User: The target is adenylate kinase from Corynebacterium glutamicum.

Target sequence: MRLVLLGPPGAGKGTQAAILSEKLGIPHISTGDLFRANIGEGTPLGIEAKQYIDAGKLVPTDVTARMVASRLAESDAAEGFLLDGFPRTVEQADILANLLSEAGQTLDGVVNYQVSEDVVVERMLSRGRADDNEETIRTRLGVYRDETAPLIDHYGDKIINIEAEGEVEEINARTLKALGK

Starting minibinder: MEELEKLAKQYYAAKTVKEKLKYARKLVDELVKQQLKVFKDKELKGKEEVEAQKEYWEYVIAELKKQ

Folding the sequences together gives this model.
């Protein structure tokens, strides 16, 4: 099963991804983990990314896309994956579709974790760094929604909306049921 | 001078864990500001890399706290 995970900050996506990865027997692949692994291992892509990071420059999307391509080509991802943090734009969604198509594959779904803004604010304030405040959190959520709207439109009927409020186990059960598991 | 470039230089020049933590946190905050600015100005390039790069610095902070 080949899935993309979407969700705003504070939605609990990482917790759900860990449980799904274990239950479905497929790797959870996040862009943050890809950066850490490639940089820590000193791969050519990690060296390239670190040059931008060390200079205080933004890493180009091409570098990130190539890290994803390399990771999806590994044998443990051959029968499926949970991809998190990529794609985040329609451009990246097209890149992913081309990578999968070259392997004769397609996405099975895009799991979109939905949570009310008020719930996210509460969670992030209770976990927050000293510099987090409600206004900043709500601004970031607005950015997330506007950023994600074109991506949701792009994926269309592949979107699987999951209400991400309640207990971790209840949310996970909703997700598995929606996936036919 | 780009603020991210200034903060990166300060991070790598810092000699103590406490100073490195100070600048790593500032790098995270600046990446959040850059993410908001890129979106507000409708410049979509780099915003996904901003989030991944922010996550990288958050990892660096977590590792420094173990020391």
């Amino acid at each position: 099963m080949r899935l993309v995970l979407l969700g705003p900050p504070g939605a609990g996506k990482g917790t759900q991804a860990a449980i799904l990865s274990e239950k479905l027997g497929i790797p959870h692949i996040s862009t943050g983990d890809l950066f850490r692994a490639n940089i820590g291992e000193g791969t050519p892509l990690g060296i390239e990314a670190k040059q931008y990071i060390d200079a205080g420059k933004l890493v180009p999307t091409d570098v990130t896309a190539r890290m994803v391509a390399s990771r999806l080509a590994e044998s443990d991802a051959a029968e499926g994956f949970l991809l998190d943090g990529f794609p985040r734009t329609v451009e990246q969604a097209d890149i992913l579709a081309n990578l999968l198509s070259e392997a004769g594959q397609t996405l099975d779904g895009v799991v979109n974790y939905q949570v009310s803004e008020d719930v996210v604010v509460e969670r992030m304030l209770s976990r927050g760094r000293a510099d987090d405040n409600e206004e900043t959190i709500r601004t970031r959520l607005g950015v997330y929604r506007d950023e994600t709207a074109p991506l949701i439109d792009h994926y269309g009927d592949k979107i699987i909306n999951i209400e991400a409020e309640g207990e971790v186990e209840e949310i996970n059960a909703r997700t598995l049921k929606a996936l036919g598991k | 001078m780009e603020e991210l470039e200034k903060l990166a230089k300060q991070y790598y020049a810092a000699k103590t864990v406490k100073e490195k933590l100070k600048y790593a946190r500032k790098l995270v905050d600046e990446l959040v500001k850059q993410q908001l600015k890129v979106f507000k100005d409708k410049e979509l390039k780099g915003k996904e890399e901003v989030e991944a790069q922010k996550e990288y610095w958050e990892y660096v902070i977590a590792e420094l706290k173990k020391q």

All structures and binding changes here are computed predictions, not measurements.

The first trial is E51->Q, at a binder glutamate resting against the target's R88. Is it an upgrade?

Advisor: No, a predicted downgrade. The variant has no reliable pose, but removing a negative charge beside an arginine plausibly costs an attraction. The starting design remains the current lead.

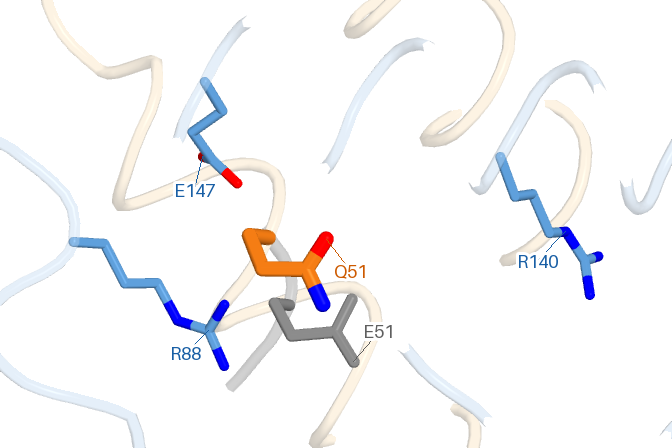
E51->Q near the target's R88, R140 and E147, with the old side chain gray, the new one orange and target residues blue. These views use one predicted model apiece and draw its polar contacts as dashes; the text goes by what most predictions agree on, which may be fewer bonds.

User: The binder's A52, in helix 3, touches the target's F35. Would A52->L compromise the hold?

Advisor: Yes, a looser hold is expected. The model cannot place this variant with confidence; leucine may be too bulky for the space beside F35.

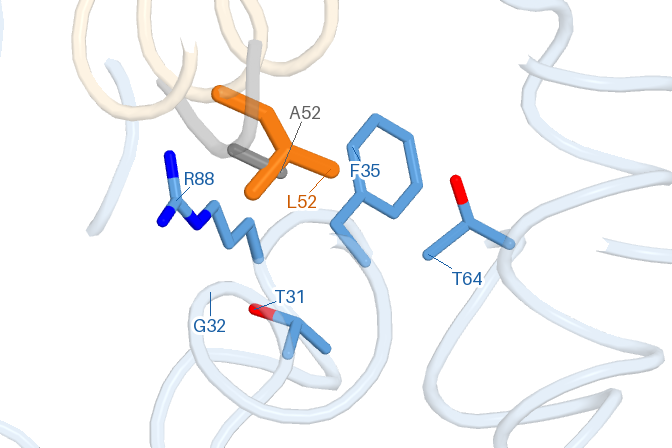
A52->L beside the target's T31, G32 and F35.

User: The binder's A8 grazes the target's I53 through G56, and its V50 meets the target's L58. Might A8->F with V50->Y bind more poorly?

Advisor: Yes, far poorer binding is expected, and no dependable pose emerges. Either aromatic ring could crowd the interface, but their effects cannot be separated.

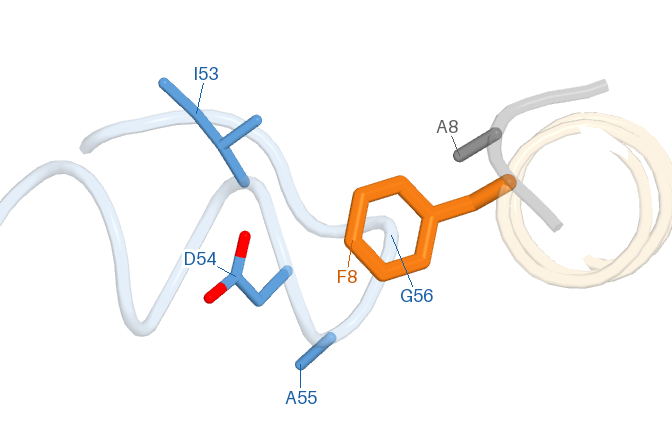
A8->F beside the target's I53, D54, A55 and G56.

User: F39, in binder helix 2, lies against the target's V143, D146 and E147. Is F39->L likely to strengthen binding?

Advisor: No, it is predicted to weaken it greatly. Leucine may lack the reach or shape to cover this patch, though the pose is too uncertain to tell.

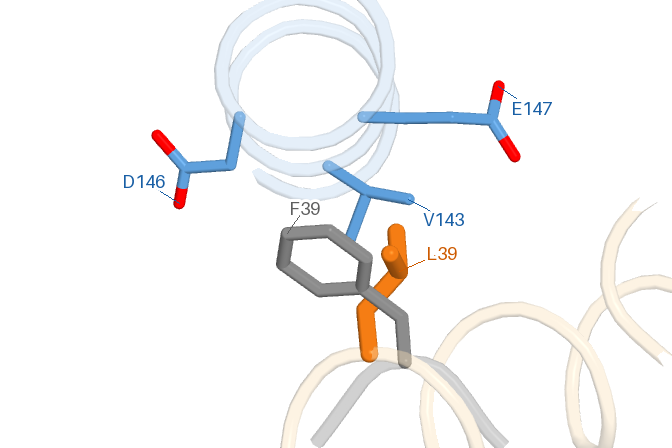
F39->L against the target's V143, D146 and E147.

User: The binder's K54 sits near the target's similarly charged R140, while its E55 touches the target's G32 and hydrogen-bonds to that backbone. Are K54->D and E55->R together likely to make it stickier?

Advisor: No, much less sticky in the prediction, with no trustworthy pose. Aspartate ought to ease the repulsion, so perhaps arginine spoils the G32 bond, but neither swap is tested alone.

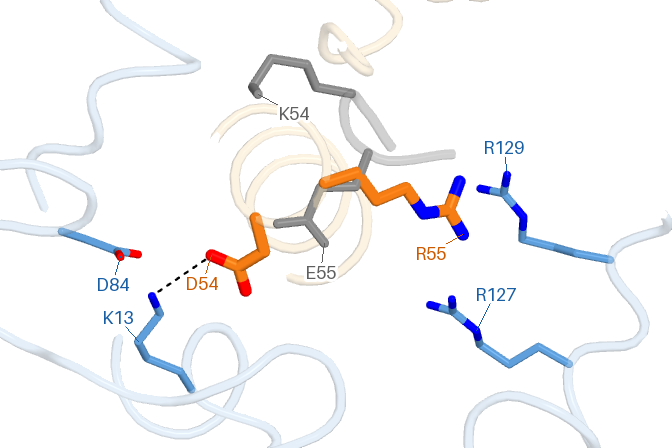
K54->D and E55->R near the target's K13, D84, R127 and R129, with the old binder overlaid on the new pose.

User: D29, in binder helix 2, lies near another negative charge, the target's D131. Is D29->H an upgrade?

Advisor: No, more of a predicted sidegrade, so it is not kept. H29 finds no lasting partner. Elsewhere, the binder's E51 gains a salt bridge to the target's R88, but its R25 approaches the target's R129, possibly trading one repulsion for another.

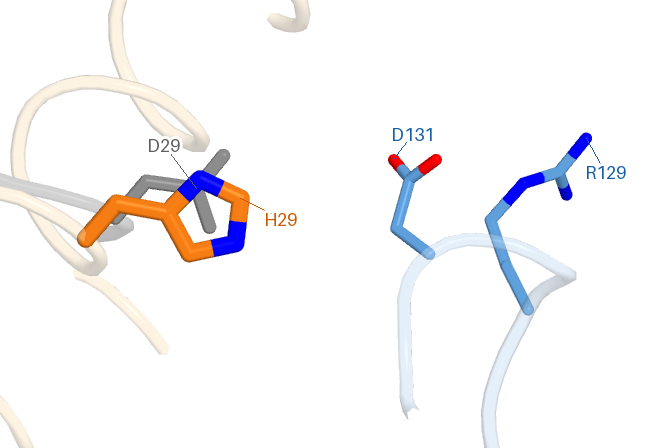
D29->H near the target's R129 and D131.

User: The binder's loop residue E49 leans on the target's T61 and hydrogen-bonds to it and T64. Would E49->Q compromise the hold?

Advisor: Yes, the modelled hold weakens, and the pose becomes uncertain. Glutamine has a similar size and can still hydrogen-bond, which suggests the negative charge matters.

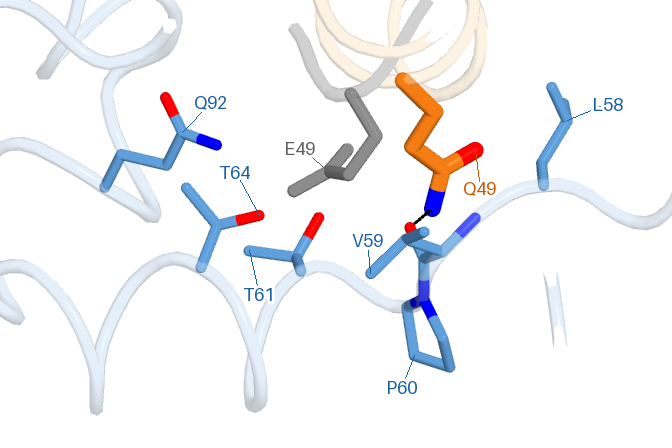
E49->Q among the target's V59, T61, T64 and Q92.

User: The binder's Q53 nestles against the target's I53 and L58 and hydrogen-bonds to the backbone of K57 and V59. Might Q53->W bind more poorly when paired with D29->N, near the target's D131?

Advisor: Yes, much poorer binding is expected, without a convincing pose. Since position 29 tolerates histidine, suspicion falls on tryptophan, which is bulky and cannot reproduce glutamine's hydrogen bonding. The pairing leaves that unproven.

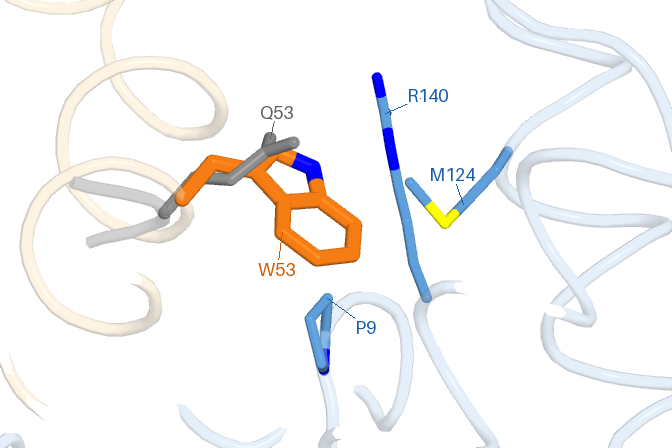
Q53->W near the target's P9, M124 and R140, with the old binder overlaid on the new pose.

User: E5, in binder helix 1, only brushes the target's A55, G56 and K57. Is E5->K likely to strengthen binding?

Advisor: No, predicted binding falls sharply, and no clear pose remains. Repulsion from the target's K57 is possible, but such light contacts do not explain so large a loss.

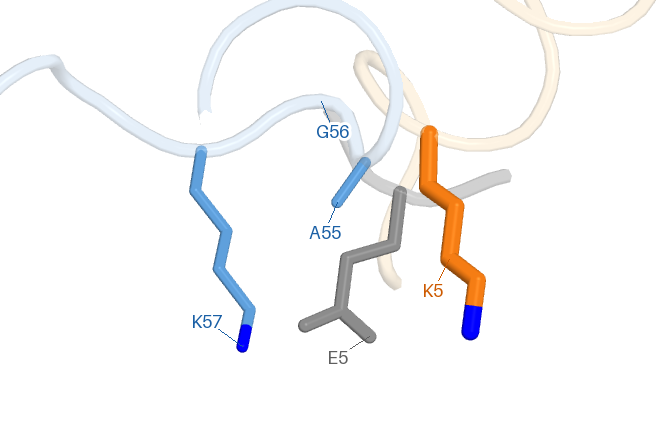
E5->K beside the target's A55, G56 and K57.

User: Back to the binder's A52, against the target's F35. Is A52->P likely to make it stickier?

Advisor: Yes, far stickier by prediction, and this becomes the current lead. P52 keeps the target's F35 and adds T31, while the binder's M1 reaches the target's L58. Proline's compact ring probably fills a space that leucine overfills. Although it disrupts the middle of a helix, proline often suits the first turn, so it may also steady the start of helix 3.

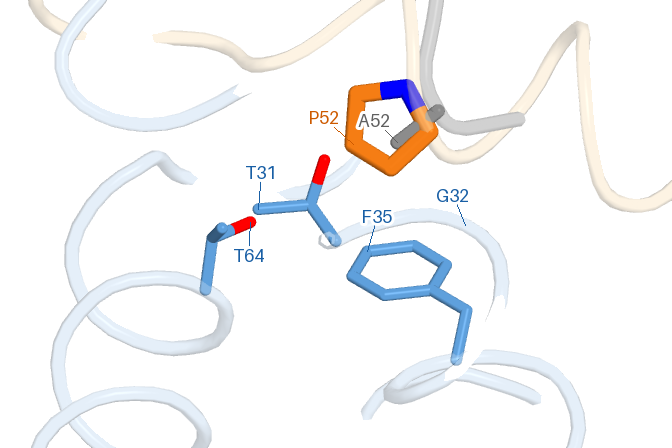
A52->P beside the target's T31, G32, F35 and T64.

User: Y56, in binder helix 3, presses on the target's I39 and I53. Is Y56->E an upgrade?

Advisor: No, a large predicted downgrade. E56 merely skims the target's R36, I39 and I53, and the binder's P52 loses the target's T31. A charged group is probably a poor substitute for a ring on this hydrophobic patch, despite a new salt bridge from the binder's D29 to the target's R140.

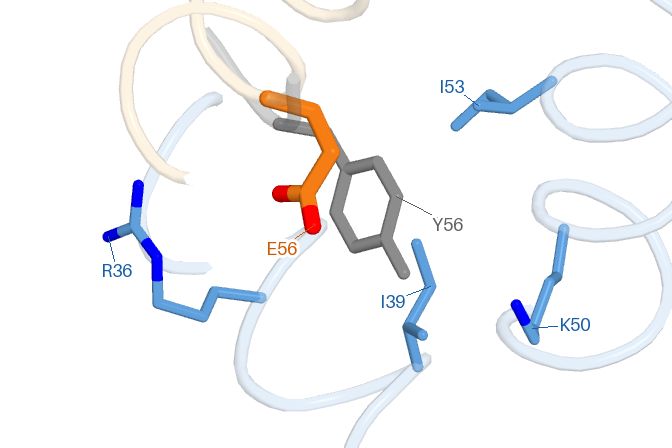
Y56->E near the target's R36, I39 and I53.

User: The binder's L4 contacts the target's G56 and K57, and its P52 contacts the target's T31 and F35. Would L4->Q with P52->H compromise the hold?

Advisor: Yes, severely, according to the model, which settles on no firm pose. Crowding by histidine would fit the leucine result at 52, though losing the hydrophobic L4 could contribute.

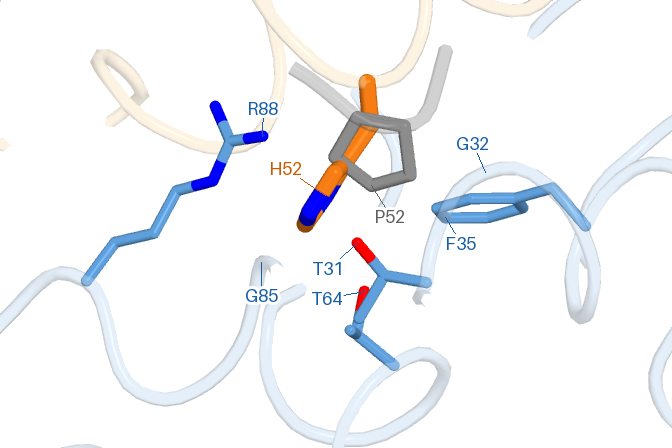
P52->H among the target's T31, F35, T64 and R88.

User: In the current lead, F39 rests on the target's D146 and E147. Might the F39->Q variant bind more poorly?

Advisor: No, similar binding is expected, and F39 stays. Q39 keeps those contacts and hydrogen-bonds to the backbone of the target's V143. A ring therefore seems optional: glutamine may compensate with a bond that leucine's side chain cannot make.

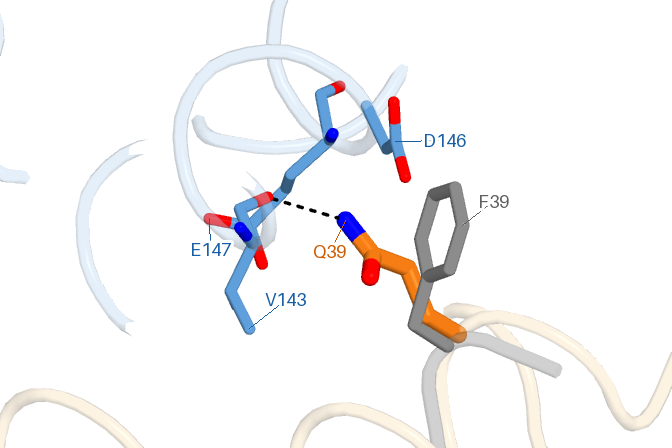
F39->Q against the target's V143, D146 and E147.

User: The binder's Q35 has no consistent target contact, and its loop residue G46 lightly meets the target's T61, T89 and E91. Is Q35->H with G46->Y likely to strengthen binding?

Advisor: No, computed binding is far weaker and the pose is unresolved. The loop may need glycine's small size or backbone freedom, although histidine could share the blame.

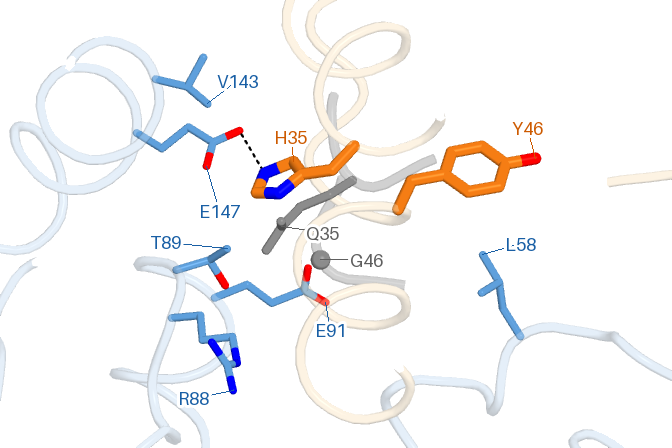
Q35->H and G46->Y with the target's L58, R88, T89, E91, V143 and E147.

User: E48, in the same binder loop, touches the target's L58. Is E48->Y likely to make the binder stickier?

Advisor: Yes, it is predicted to be much stickier, and Y48 joins P52 in the current lead. Y48 still meets the target's L58, and its backbone hydrogen-bonds to T61. The binder's Q53 also settles against the target's V59. An aromatic ring probably suits the greasy leucine better than a carboxylate does.

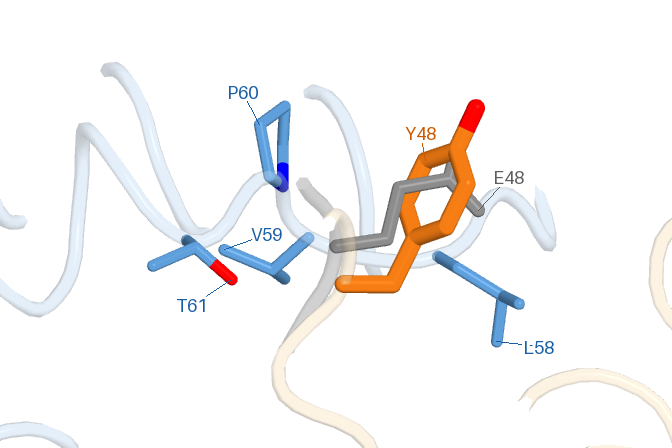
E48->Y beside the target's L58, V59, P60 and T61.

User: The binder's Q34 and Y48 both touch the target's L58, and Y48 has that backbone bond. Is Q34->E with Y48->K an upgrade?

Advisor: No, the model rates it a downgrade. K48 retains the tyrosine's partners, but E34 nearly loses L58, and the binder's K47 loses a backbone bond to the target's T61. Charged residues may cover leucine poorly, though neither swap is isolated.

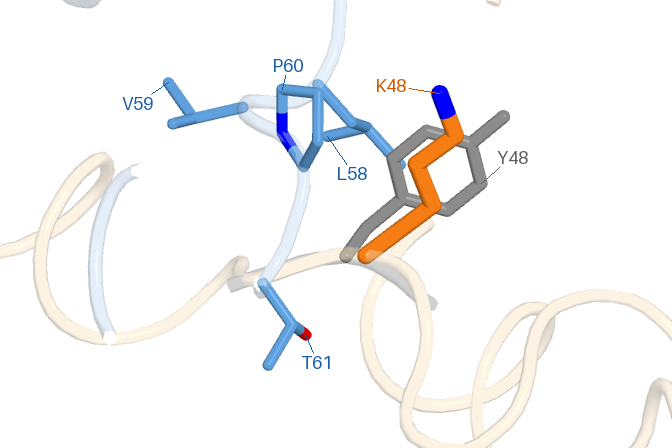
Y48->K beside the target's L58, V59, P60 and T61.

User: The binder's Y12 lies on the target's D54 and hydrogen-bonds to it, while its V28 has no regular partner. Would Y12->N with V28->Y compromise the hold?

Advisor: Unlikely; the predicted hold stays about the same, and neither swap is kept. N12 bonds to the backbone of D54 but no longer lies against it, and Y28 hydrogen-bonds to the target's R129. A loss and a gain may cancel, or both may be minor.

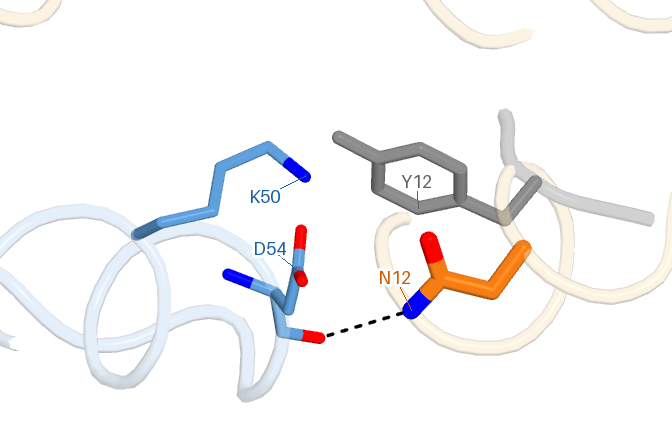
Y12->N near the target's K50 and D54.

User: The binder's E49 now touches the target's T61 and T64, hydrogen-bonds to Q92 and pairs backbones with V59. Might E49->D bind more poorly when combined with Y12->W, over the target's D54?

Advisor: No, better binding is expected, and both swaps enter the current lead. D49 keeps its links to the target's V59 and Q92, gives up touching T61, and gains a hydrogen bond to T64 and a salt bridge with R88. W12 covers the target's D54 and bonds to its backbone. The shorter acid may place its charge better, and tryptophan offers a broader face, but the credit cannot be divided.

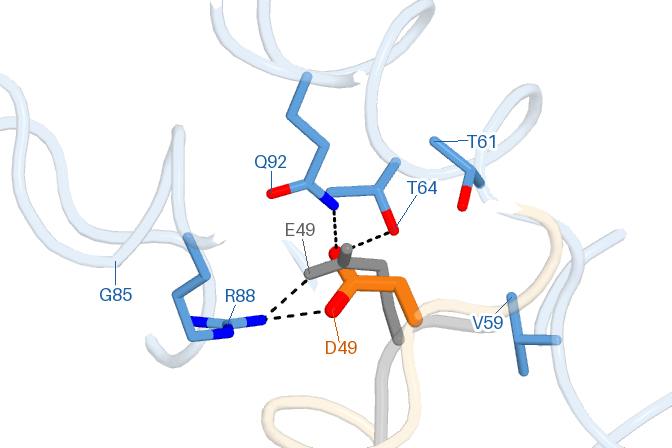
E49->D among the target's V59, T61, T64, R88 and Q92.

User: Which design ranks best overall?

Advisor: The one carrying Y12->W, E48->Y, E49->D and A52->P. Its interface is confidently modelled, and it is predicted to bind far better than the start.

Final sequence: MEELEKLAKQYWAAKTVKEKLKYARKLVDELVKQQLKVFKDKELKGKYDVEPQKEYWEYVIAELKKQ

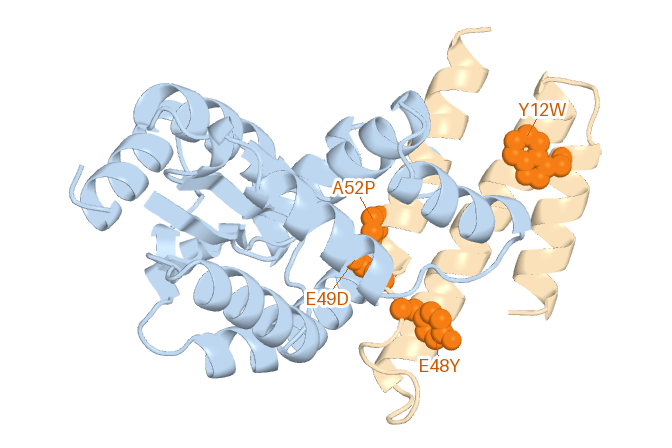
The final complex, with the target pale blue, the binder pale orange and side chains that differ from the start as orange spheres.

User: What does this target want from a binder?

Advisor: The predictions favor a binder whose loop and adjoining helix 3 fit the target closely. The clearest gains come from a compact proline at 52, against the target's T31 and F35, and an aromatic tyrosine at 48, over the target's L58. They also favor acids at binder positions 49 and 51, near the target's R88, and a ring at 56 on the target's I39 and I53. Binder position 39 accepts phenylalanine or glutamine.

Paired swaps give less certain support for glutamine at binder position 53, bonding to the target's backbone, glycine at 46, and tryptophan at 12 alongside aspartate at 49.

On the binder, the predictions argue against leucine at 39 or 52, neutralizing 49 or 51, lysine at 5 and glutamate at 56. More tentatively, they discourage large rings at 8, 46, 50 and 53, and charged side chains around the target's L58.